# Design review: a nanobody against the maturation factor HypA

The binder covers a largely greasy patch of its target, where one face of a helix meets neighboring strands and a short loop. The target is the bacterial hydrogenase maturation factor HypA, which helps deliver nickel to hydrogenase enzymes. The binder is a nanobody, numbered here sequentially along the chain shown. Structures and outcomes alike are computed, not measured: each variant is judged from its modelled complex and how convincing the interface looks there.

Target sequence: MHEASIVQSLIDLVRENVPEGSRVRKVHVRVGLLTGISPDSMQFYFEILREGTPCEEADLAVALEPLKAECESCGRQMMLDEPLWLCPHCGGSRLRFANGDELNLSSIEVEDGENLHA

Starting binder sequence: QVQLQESGGGLVQPGGSLRLSCAASGLISVVNSMSWYRQAPGKERELVATTKALSSRTQYADSVKGRFTISRDNAKNTVSLQMNSLKPEDTAVYYCNLKESTIISSTEYWGQGTQVTVSS

Structure prediction before any mutation:
């Protein structure tokens, strides 16, 4: 259960980063397209694992990060909403990705009006 | 890669004050903490104060509570330690520390240290 252990680590990370006694309203995460992680599976496990934690009544928002890619054949740079292995411009097979492994907590919304983000 | 730049150490008489500063540069995860540690000769390194990027929470070693204040500028990723009512026991090399986290991993960075000497 890869997503289950990721969601447990997320909940632990939230607990470590909120004021003691906080009630969390919303947790925002960014997930890279090359991780293979299902947002729906994260939602499912979050609803199970949040019980008895500061996240007990929180919503989870999962955003998939677009891929930054460069084709080494034609030199074009592009942003992709799904992993592609062939360049959509020239058909070349040498795409290089600059990201895709993101698994980041990006912000936390807590009750009493405090948002915890950069 | 993250780099830490410390400043503000020096020699001061007992009862005096110093302000340490540490600036982090490079790409830094929004989930991070910045801390001050210190190491006196012949002793283990100890945490002095810490603050987190995502919350206003701070923590202090008991030996410095009420005398030291940590503060942070999240826009500049800069942390300061205001040290008041200094004692000879505060003499140590003070190190800036940054720990950043993803959901599944963490990475720690250390500054080179700045000497604080409290002596008559």
């Amino acid at each position: 259960m890869h997503e289950a252990s990721i969601v447990q680590s997320l909940i632990d990370l939230v607990r470590e980063n909120v004021p003691e006694g906080s009630r969390v309203r919303k947790v925002h995460v960014r997930v890279g397209l090359l991780t293979g992680i299902s947002p729906d599976s994260m939602q499912f496990y979050f609803e199970i694992l949040r019980e008895g934690t500061p996240c007990e009544e929180a919503d989870l928002a999962v955003a998939l990060e677009p891929l930054k890619a460069e084709c080494e054949s034609c030199g074009r740079q592009m942003m992709l909403d799904e992993p592609l292995w062939l360049c959509p411009h020239c058909g070349g097979s040498r795409l290089r990705f600059a990201n895709g492994d993101e698994l980041n907590l990006s912000s936390i919304e807590v009750e009493d009006g405090e948002n915890l983000h950069a | 890669q993250v780099q830490l730049q410390e400043s503000g150490g020096g020699l001061v008489q007992p009862g005096g004050s110093l302000r340490l500063s540490c600036a982090a540069s490079g790409l830094i995860s929004v989930v991070n903490s910045m801390s001050w540690y210190r190491q006196a000769p012949g002793k283990e390194r100890e945490l002095v104060a810490t603050t987190k990027a995502l919350s206003s929470r701070t923590q202090y070693a008991d030996s410095v509570k009420g005398r030291f204040t940590i503060s942070r500028d999240n826009a500049k990723n800069t942390v300061s330690l205001q040290m008041n009512s200094l004692k000879p026991e505060d003499t140590a090399v003070y190190y800036c520390n940054l720990k950043e986290s993803t959901i599944i991993s963490s990475t720690e960075y250390w500054g080179q240290g700045t000497q604080v000497t409290v002596s008559s």

On the target, I6, S9, L10 and L13 lie on the helix, with E16 and N17 further along it; V18 and P19 form the loop, and V29, L103 to S106, I108 and V110 belong to strands. In the starting model, binder I103 in CDR3 reaches I6, S9, L10, V29, L103 and N104, and its backbone hydrogen-bonds with that of L103. In CDR2, the side chain of K52 hydrogen-bonds to the backbone of E16, L54 contacts N17, L105, I108, L116 and H117, and R57 rests on P19. V30 in CDR1 meets A118, and I104 in CDR3 meets L103.

## Trial 1: L54V

L54V shortens a hydrophobic CDR2 side chain. L54V on the target: probable impairment. The template stays as it is. L54 touches N17, L105, I108, L116 and H117; V54 keeps only N17 and L116, and the modelled pose shifts. The smaller side chain probably fills this greasy area less well.

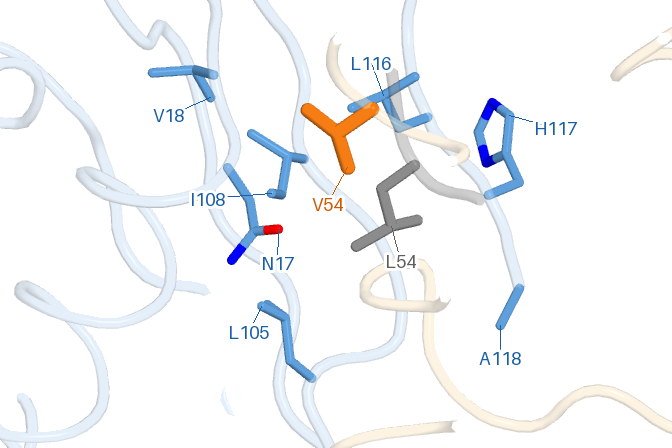
Close-up of L54V, old side chain gray and new one orange, with target residues N17, V18, L105, I108, L116, H117 and A118 in blue. These views use one predicted model apiece and draw its polar contacts as dashes; the discussion ignores those that don't recur across predictions.

## Trial 2: T102A

T102A trims a small polar residue in CDR3, between I103 and S101. Binding-wise, the T102A variant is predicted to be impaired, so the template is kept. T102 only grazes target L13, L103 and N104, and with alanine the model no longer settles on a trustworthy pose. Contacts this light do not explain the loss.

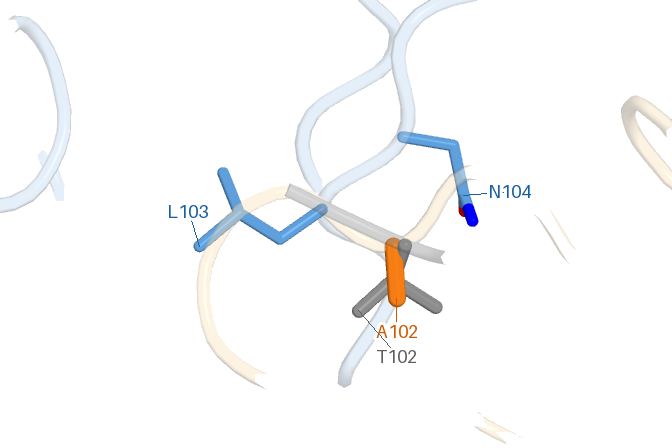
Close-up of T102A, with target residues L103 and N104.

## Trial 3: S101N

S101N puts a larger polar side chain in CDR3. What S101N does, basically, is reduce predicted binding, and the template stands. S101 lightly touches target L13, whereas N101 sits firmly against it. The added contact sets a polar amide against a greasy leucine, which may be why it brings no benefit.

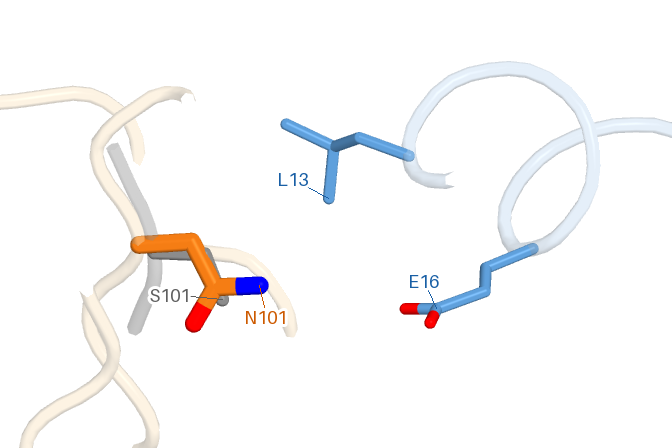
Close-up of S101N, with target residues L13 and E16.

## Trial 4: V31F

V31F places a large aromatic ring in CDR1. Regarding the target, the V31F variant is predicted to be a worse binder than the template, which is retained. V31 has no steady contact here; F31 gains N17, L105, I108 and A118. Meanwhile binder I103 picks up L105 but loses V29 and its backbone hydrogen bond with L103. The bulky ring probably disturbs that CDR3 anchor, costing more than it adds.

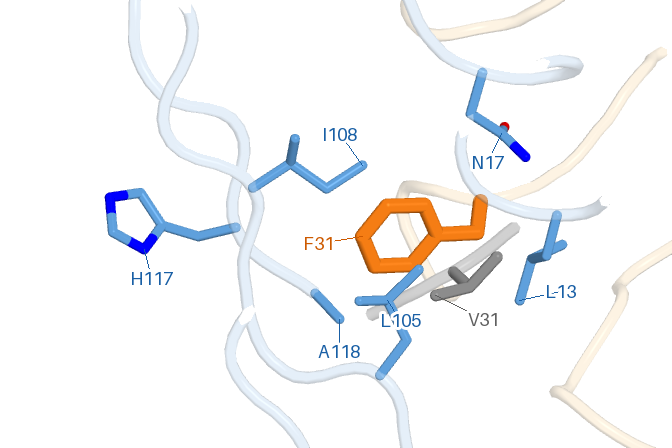
Close-up of V31F, with target residues L13, N17, L105, I108, H117 and A118.

## Trial 5: V31G

V31G removes the side chain at the same CDR1 position. Swapped into the template, the V31G change is predicted to impair binding to the target, and it is not carried forward. V31 makes no steady contact, yet the glycine variant yields no reliable pose. Glycine's extra flexibility may loosen the loop; the contacts themselves offer no explanation.

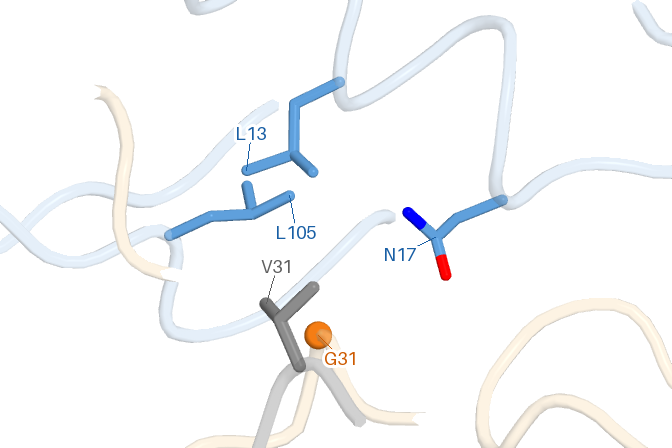
Close-up of V31G, with target residues L13, N17 and L105.

## Trial 6: V31I

V31I adds a little hydrophobic bulk in CDR1. V31I on the target: probable wash. The template does not change. Neither V31 nor I31 holds a steady contact with the target. The two side chains are close in size and shape, which fits the flat result.

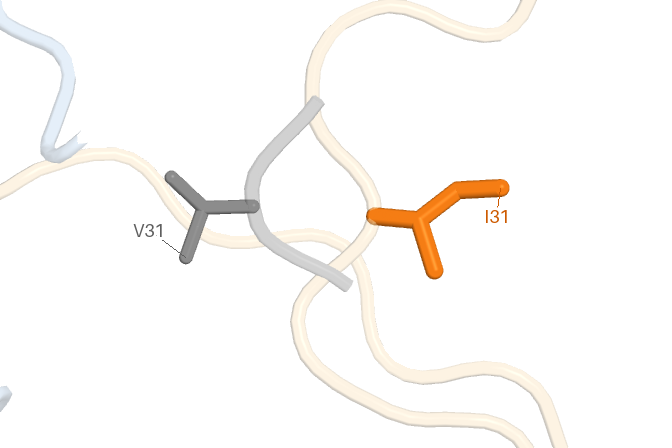
Close-up of V31I, the old binder laid onto the new pose, with no target residue near enough to draw.

## Trial 7: I103G

I103G strips the side chain from the centre of the CDR3 contact. Binding-wise, the I103G variant is predicted to be severely impaired, and the template remains. I103 touches target I6, S9, L10, V29, L103 and N104 and pairs its backbone with L103; for G103 no dependable pose emerges. Glycine has nothing to offer this greasy pocket, a likely reason for so large a drop.

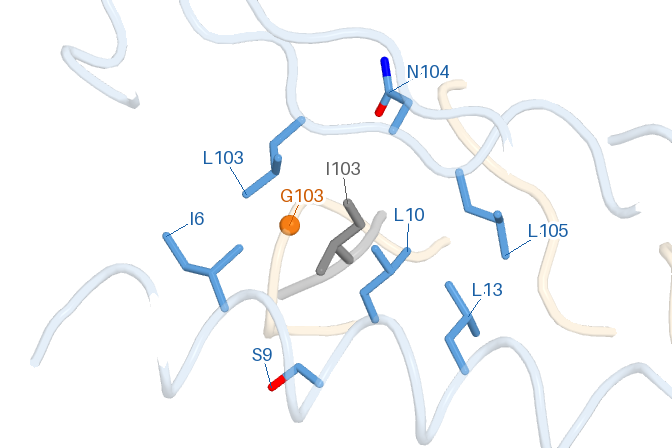
Close-up of I103G, with target residues I6, S9, L10, L13, L103, N104 and L105.

## Trial 8: S55H

S55H swaps a small CDR2 residue for a larger aromatic, polar one. What S55H does, basically, is leave predicted binding as it was, so the template is unchanged. S55 skims target N17, P19 and L116; H55 makes fuller contact with N17 and L116 but gives up P19. The exchange seems roughly even.

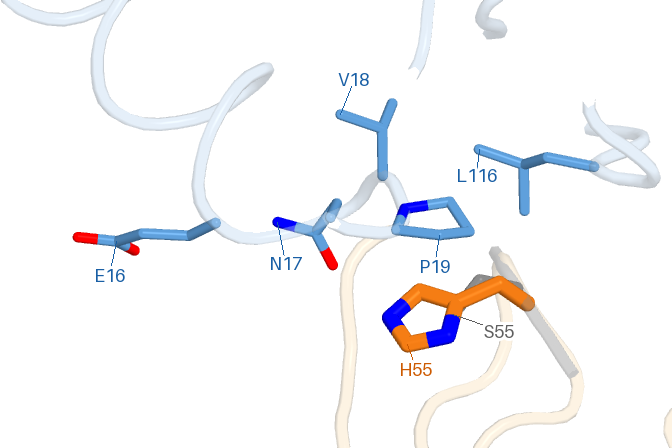
Close-up of S55H, with target residues E16, N17, V18, P19 and L116.

## Trial 9: L54H

L54H trades CDR2 grease for a ring that can hydrogen-bond. Regarding the target, the L54H variant is predicted to be as good a binder as the template, which stays in place. L54's contacts with N17, L116 and H117 go. H54 keeps L105 and I108, adds S107, and its side chain hydrogen-bonds to the backbone of L105 and S106, while its own backbone pairs with I108. New polar contacts probably offset the lost hydrophobic ones.

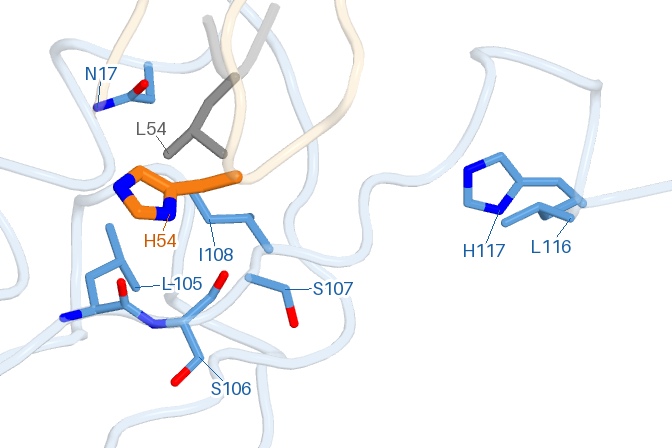
Close-up of L54H, with target residues N17, L105, S106, S107, I108, L116 and H117.

## Trial 10: S29L

S29L turns a small polar CDR1 residue into a hydrophobic one. Swapped into the template, the S29L change is predicted to boost binding to the target, and it becomes part of the new template. S29 has no steady contact, and L29 merely brushes target N104. So slight a touch does not account for the gain, and the cause remains open.

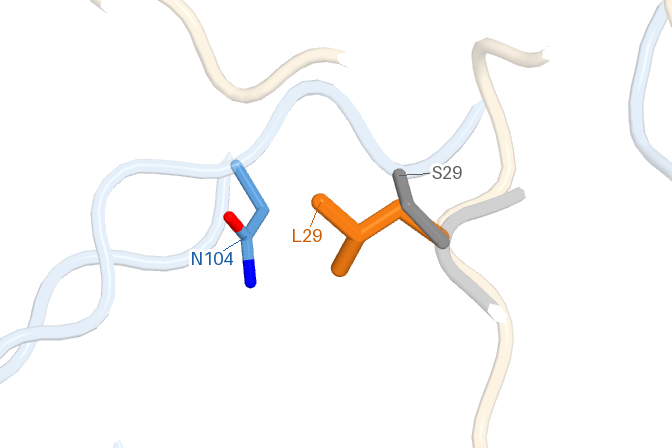
Close-up of S29L, with target residue N104.

## Trial 11: R57L

R57L replaces a long, charged CDR2 side chain with a hydrophobic one. R57L on the target: probable improvement. The replacement is carried forward. In the current template R57 grazes V18, P19 and E20; L57 lightly touches E16, V18 and P19. An uncharged, greasy side chain probably suits V18 and P19 better, though contacts are slight either way.

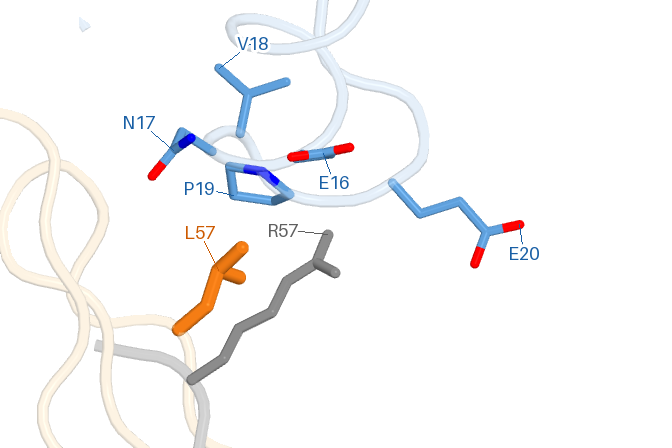
Close-up of R57L, with target residues E16, N17, V18, P19 and E20.

## Trial 12: S55G

S55G removes the small side chain next to L54 in CDR2. Binding-wise, the S55G variant is predicted to be unchanged, and the template stays. S55 skims N17, V18 and P19; G55 skims N17 and L116, while binder L57 now rests on N17. Serine contributes little here, so losing it probably costs little.

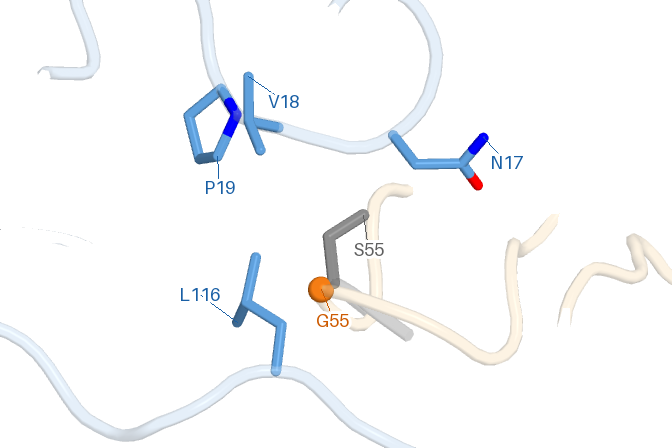
Close-up of S55G, with target residues N17, V18, P19 and L116.

## Trial 13: I103W

I103W puts a much larger aromatic side chain at the CDR3 centre. What I103W does, basically, is reduce predicted binding, and by a wide margin; the template is kept. I103 still holds I6, S9, L10, V29, L103 and N104 along with the L103 backbone pairing, but W103 gives no credible pose. Tryptophan is probably too big for a site that isoleucine fills.

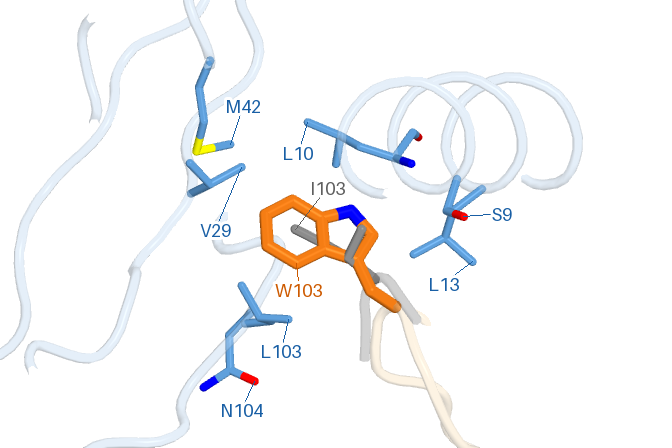
Close-up of I103W, with target residues S9, L10, L13, V29, M42, L103 and N104.

## Trial 14: S55F

S55F introduces a large, nonpolar ring in CDR2. Regarding the target, the S55F variant is predicted to be a better binder than the template, and it takes over that role. S55 only skims N17, V18 and P19. F55 settles against V18, P19, I108 and V110, and binder L57 gains N17, while V30 loses S106. The hydrophobic ring probably suits this greasy stretch of loop and strand.

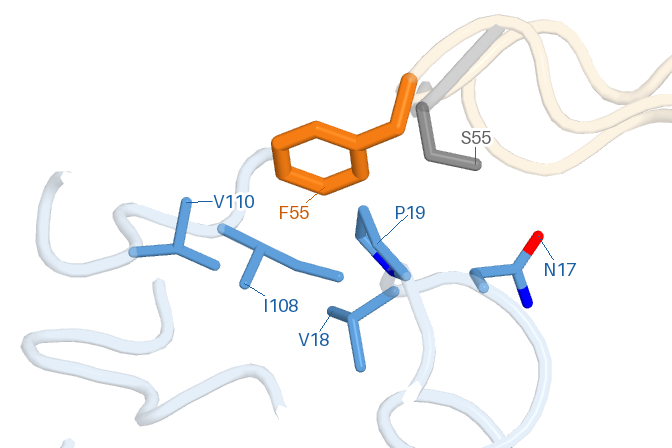
Close-up of S55F, with target residues N17, V18, P19, I108 and V110.

## Trial 15: V31L

V31L returns to CDR1 with a longer hydrophobic side chain. Swapped into the template, the V31L change is predicted to impair binding to the target, and it is dropped. In this template V31 does contact the target, at L13 and L105; L31 keeps L13 but exchanges L105 for N17. Trading a greasy neighbor for a polar one may explain the loss.

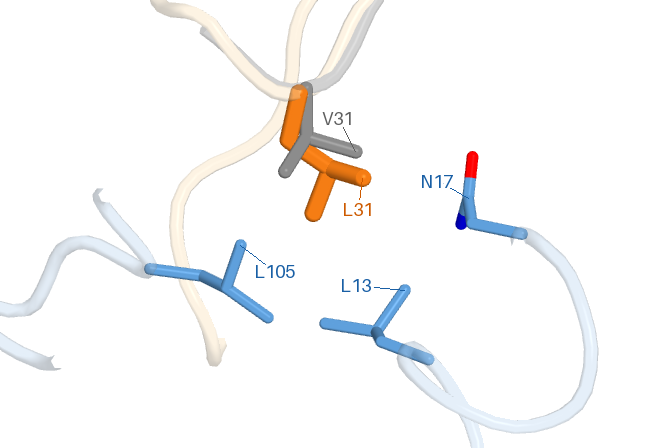
Close-up of V31L, with target residues L13, N17 and L105.

## Trial 16: I104W

I104W enlarges the CDR3 residue beside I103. I104W on the target: probable impairment, and a large one. The template holds. Both I104 and W104 contact L103, and V30 even gains S106, but the whole pose shifts. The bulk of tryptophan probably forces that movement.

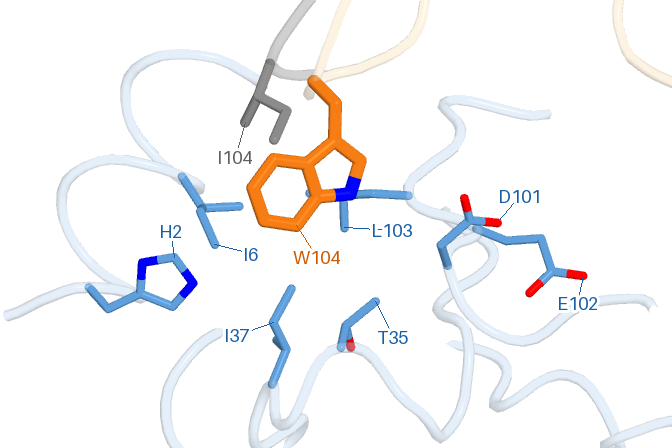
Close-up of I104W, with target residues H2, I6, T35, I37, D101, E102 and L103.

## Trial 17: T102M

T102M puts a long, nonpolar side chain in CDR3. Binding-wise, the T102M variant is predicted to be heavily impaired, and the template is untouched. T102 only grazes L13, L103 and N104, and M102 leaves no pose to trust. Like alanine, methionine lacks threonine's hydroxyl, which may matter, although the contacts do not show how.

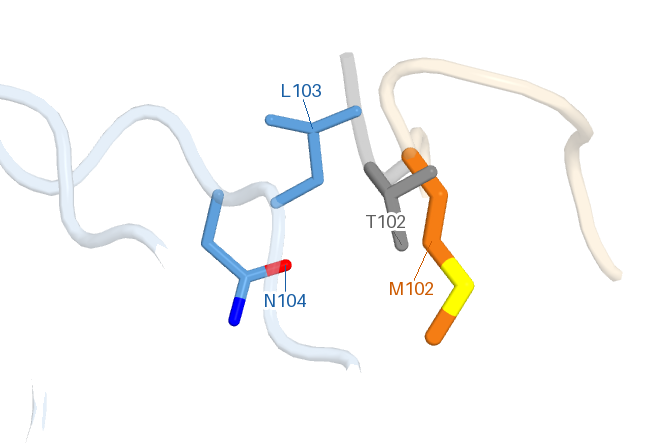
Close-up of T102M, the variant laid onto the earlier design's pose, with target residues L103 and N104.

## Trial 18: S101F

S101F sets an aromatic ring in CDR3. What S101F does, basically, is leave predicted binding as it was, and the template stays. S101 lightly touches L13, and F101 presses against it. A greasy ring suits leucine, but one extra contact is apparently not enough to matter.

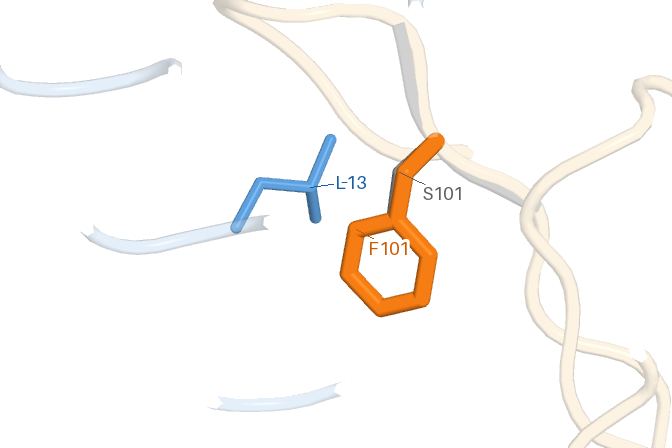
Close-up of S101F, with target residue L13.

## The finished design

The best design carries S29L/R57L/S55F, and is predicted to be far better than the starting binder. Whether it binds in reality is unknown.

Final binder sequence: QVQLQESGGGLVQPGGSLRLSCAASGLILVVNSMSWYRQAPGKERELVATTKALFSLTQYADSVKGRFTISRDNAKNTVSLQMNSLKPEDTAVYYCNLKESTIISSTEYWGQGTQVTVSS

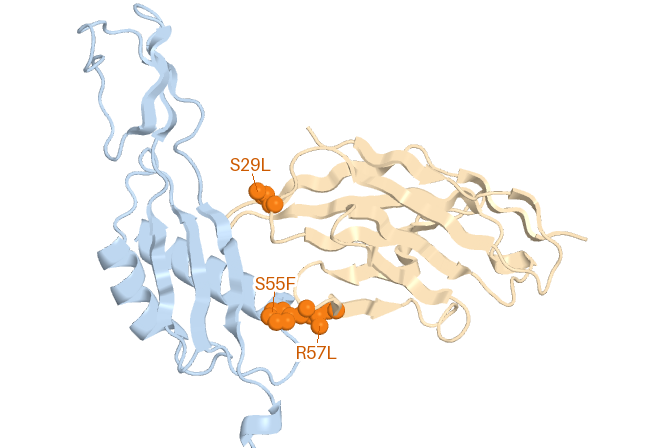
The whole final complex, target pale blue and binder pale orange, with the side chains that differ from the start as orange spheres.

## What this target wants from a binder

The predictions favor an isoleucine at 103, seated among I6, L10, V29 and L103 of the target: glycine and tryptophan both fail there by a wide margin. Its neighbors are sensitive too. Threonine at 102 outperforms alanine and methionine for reasons the contacts leave unclear, and tryptophan at 104 is best avoided.

The other productive area is CDR2 against the V18 and P19 loop and nearby I108 and V110. Here the predictions favor a large, nonpolar ring at 55, where glycine and histidine merely break even, and leucine over arginine at 57. At 54, leucine or histidine serves, but valine appears too small. K52, bonded to the backbone of E16, is untested and worth leaving alone.

In CDR1, the predictions favor valine or isoleucine at 31 over glycine, leucine or phenylalanine, and leucine over serine at 29, without a clear contact to explain the latter. At 101, phenylalanine is neutral and asparagine unfavorable. The broader caution is that more contact is not always better: V31F and S101N both gain it and are still predicted to lose.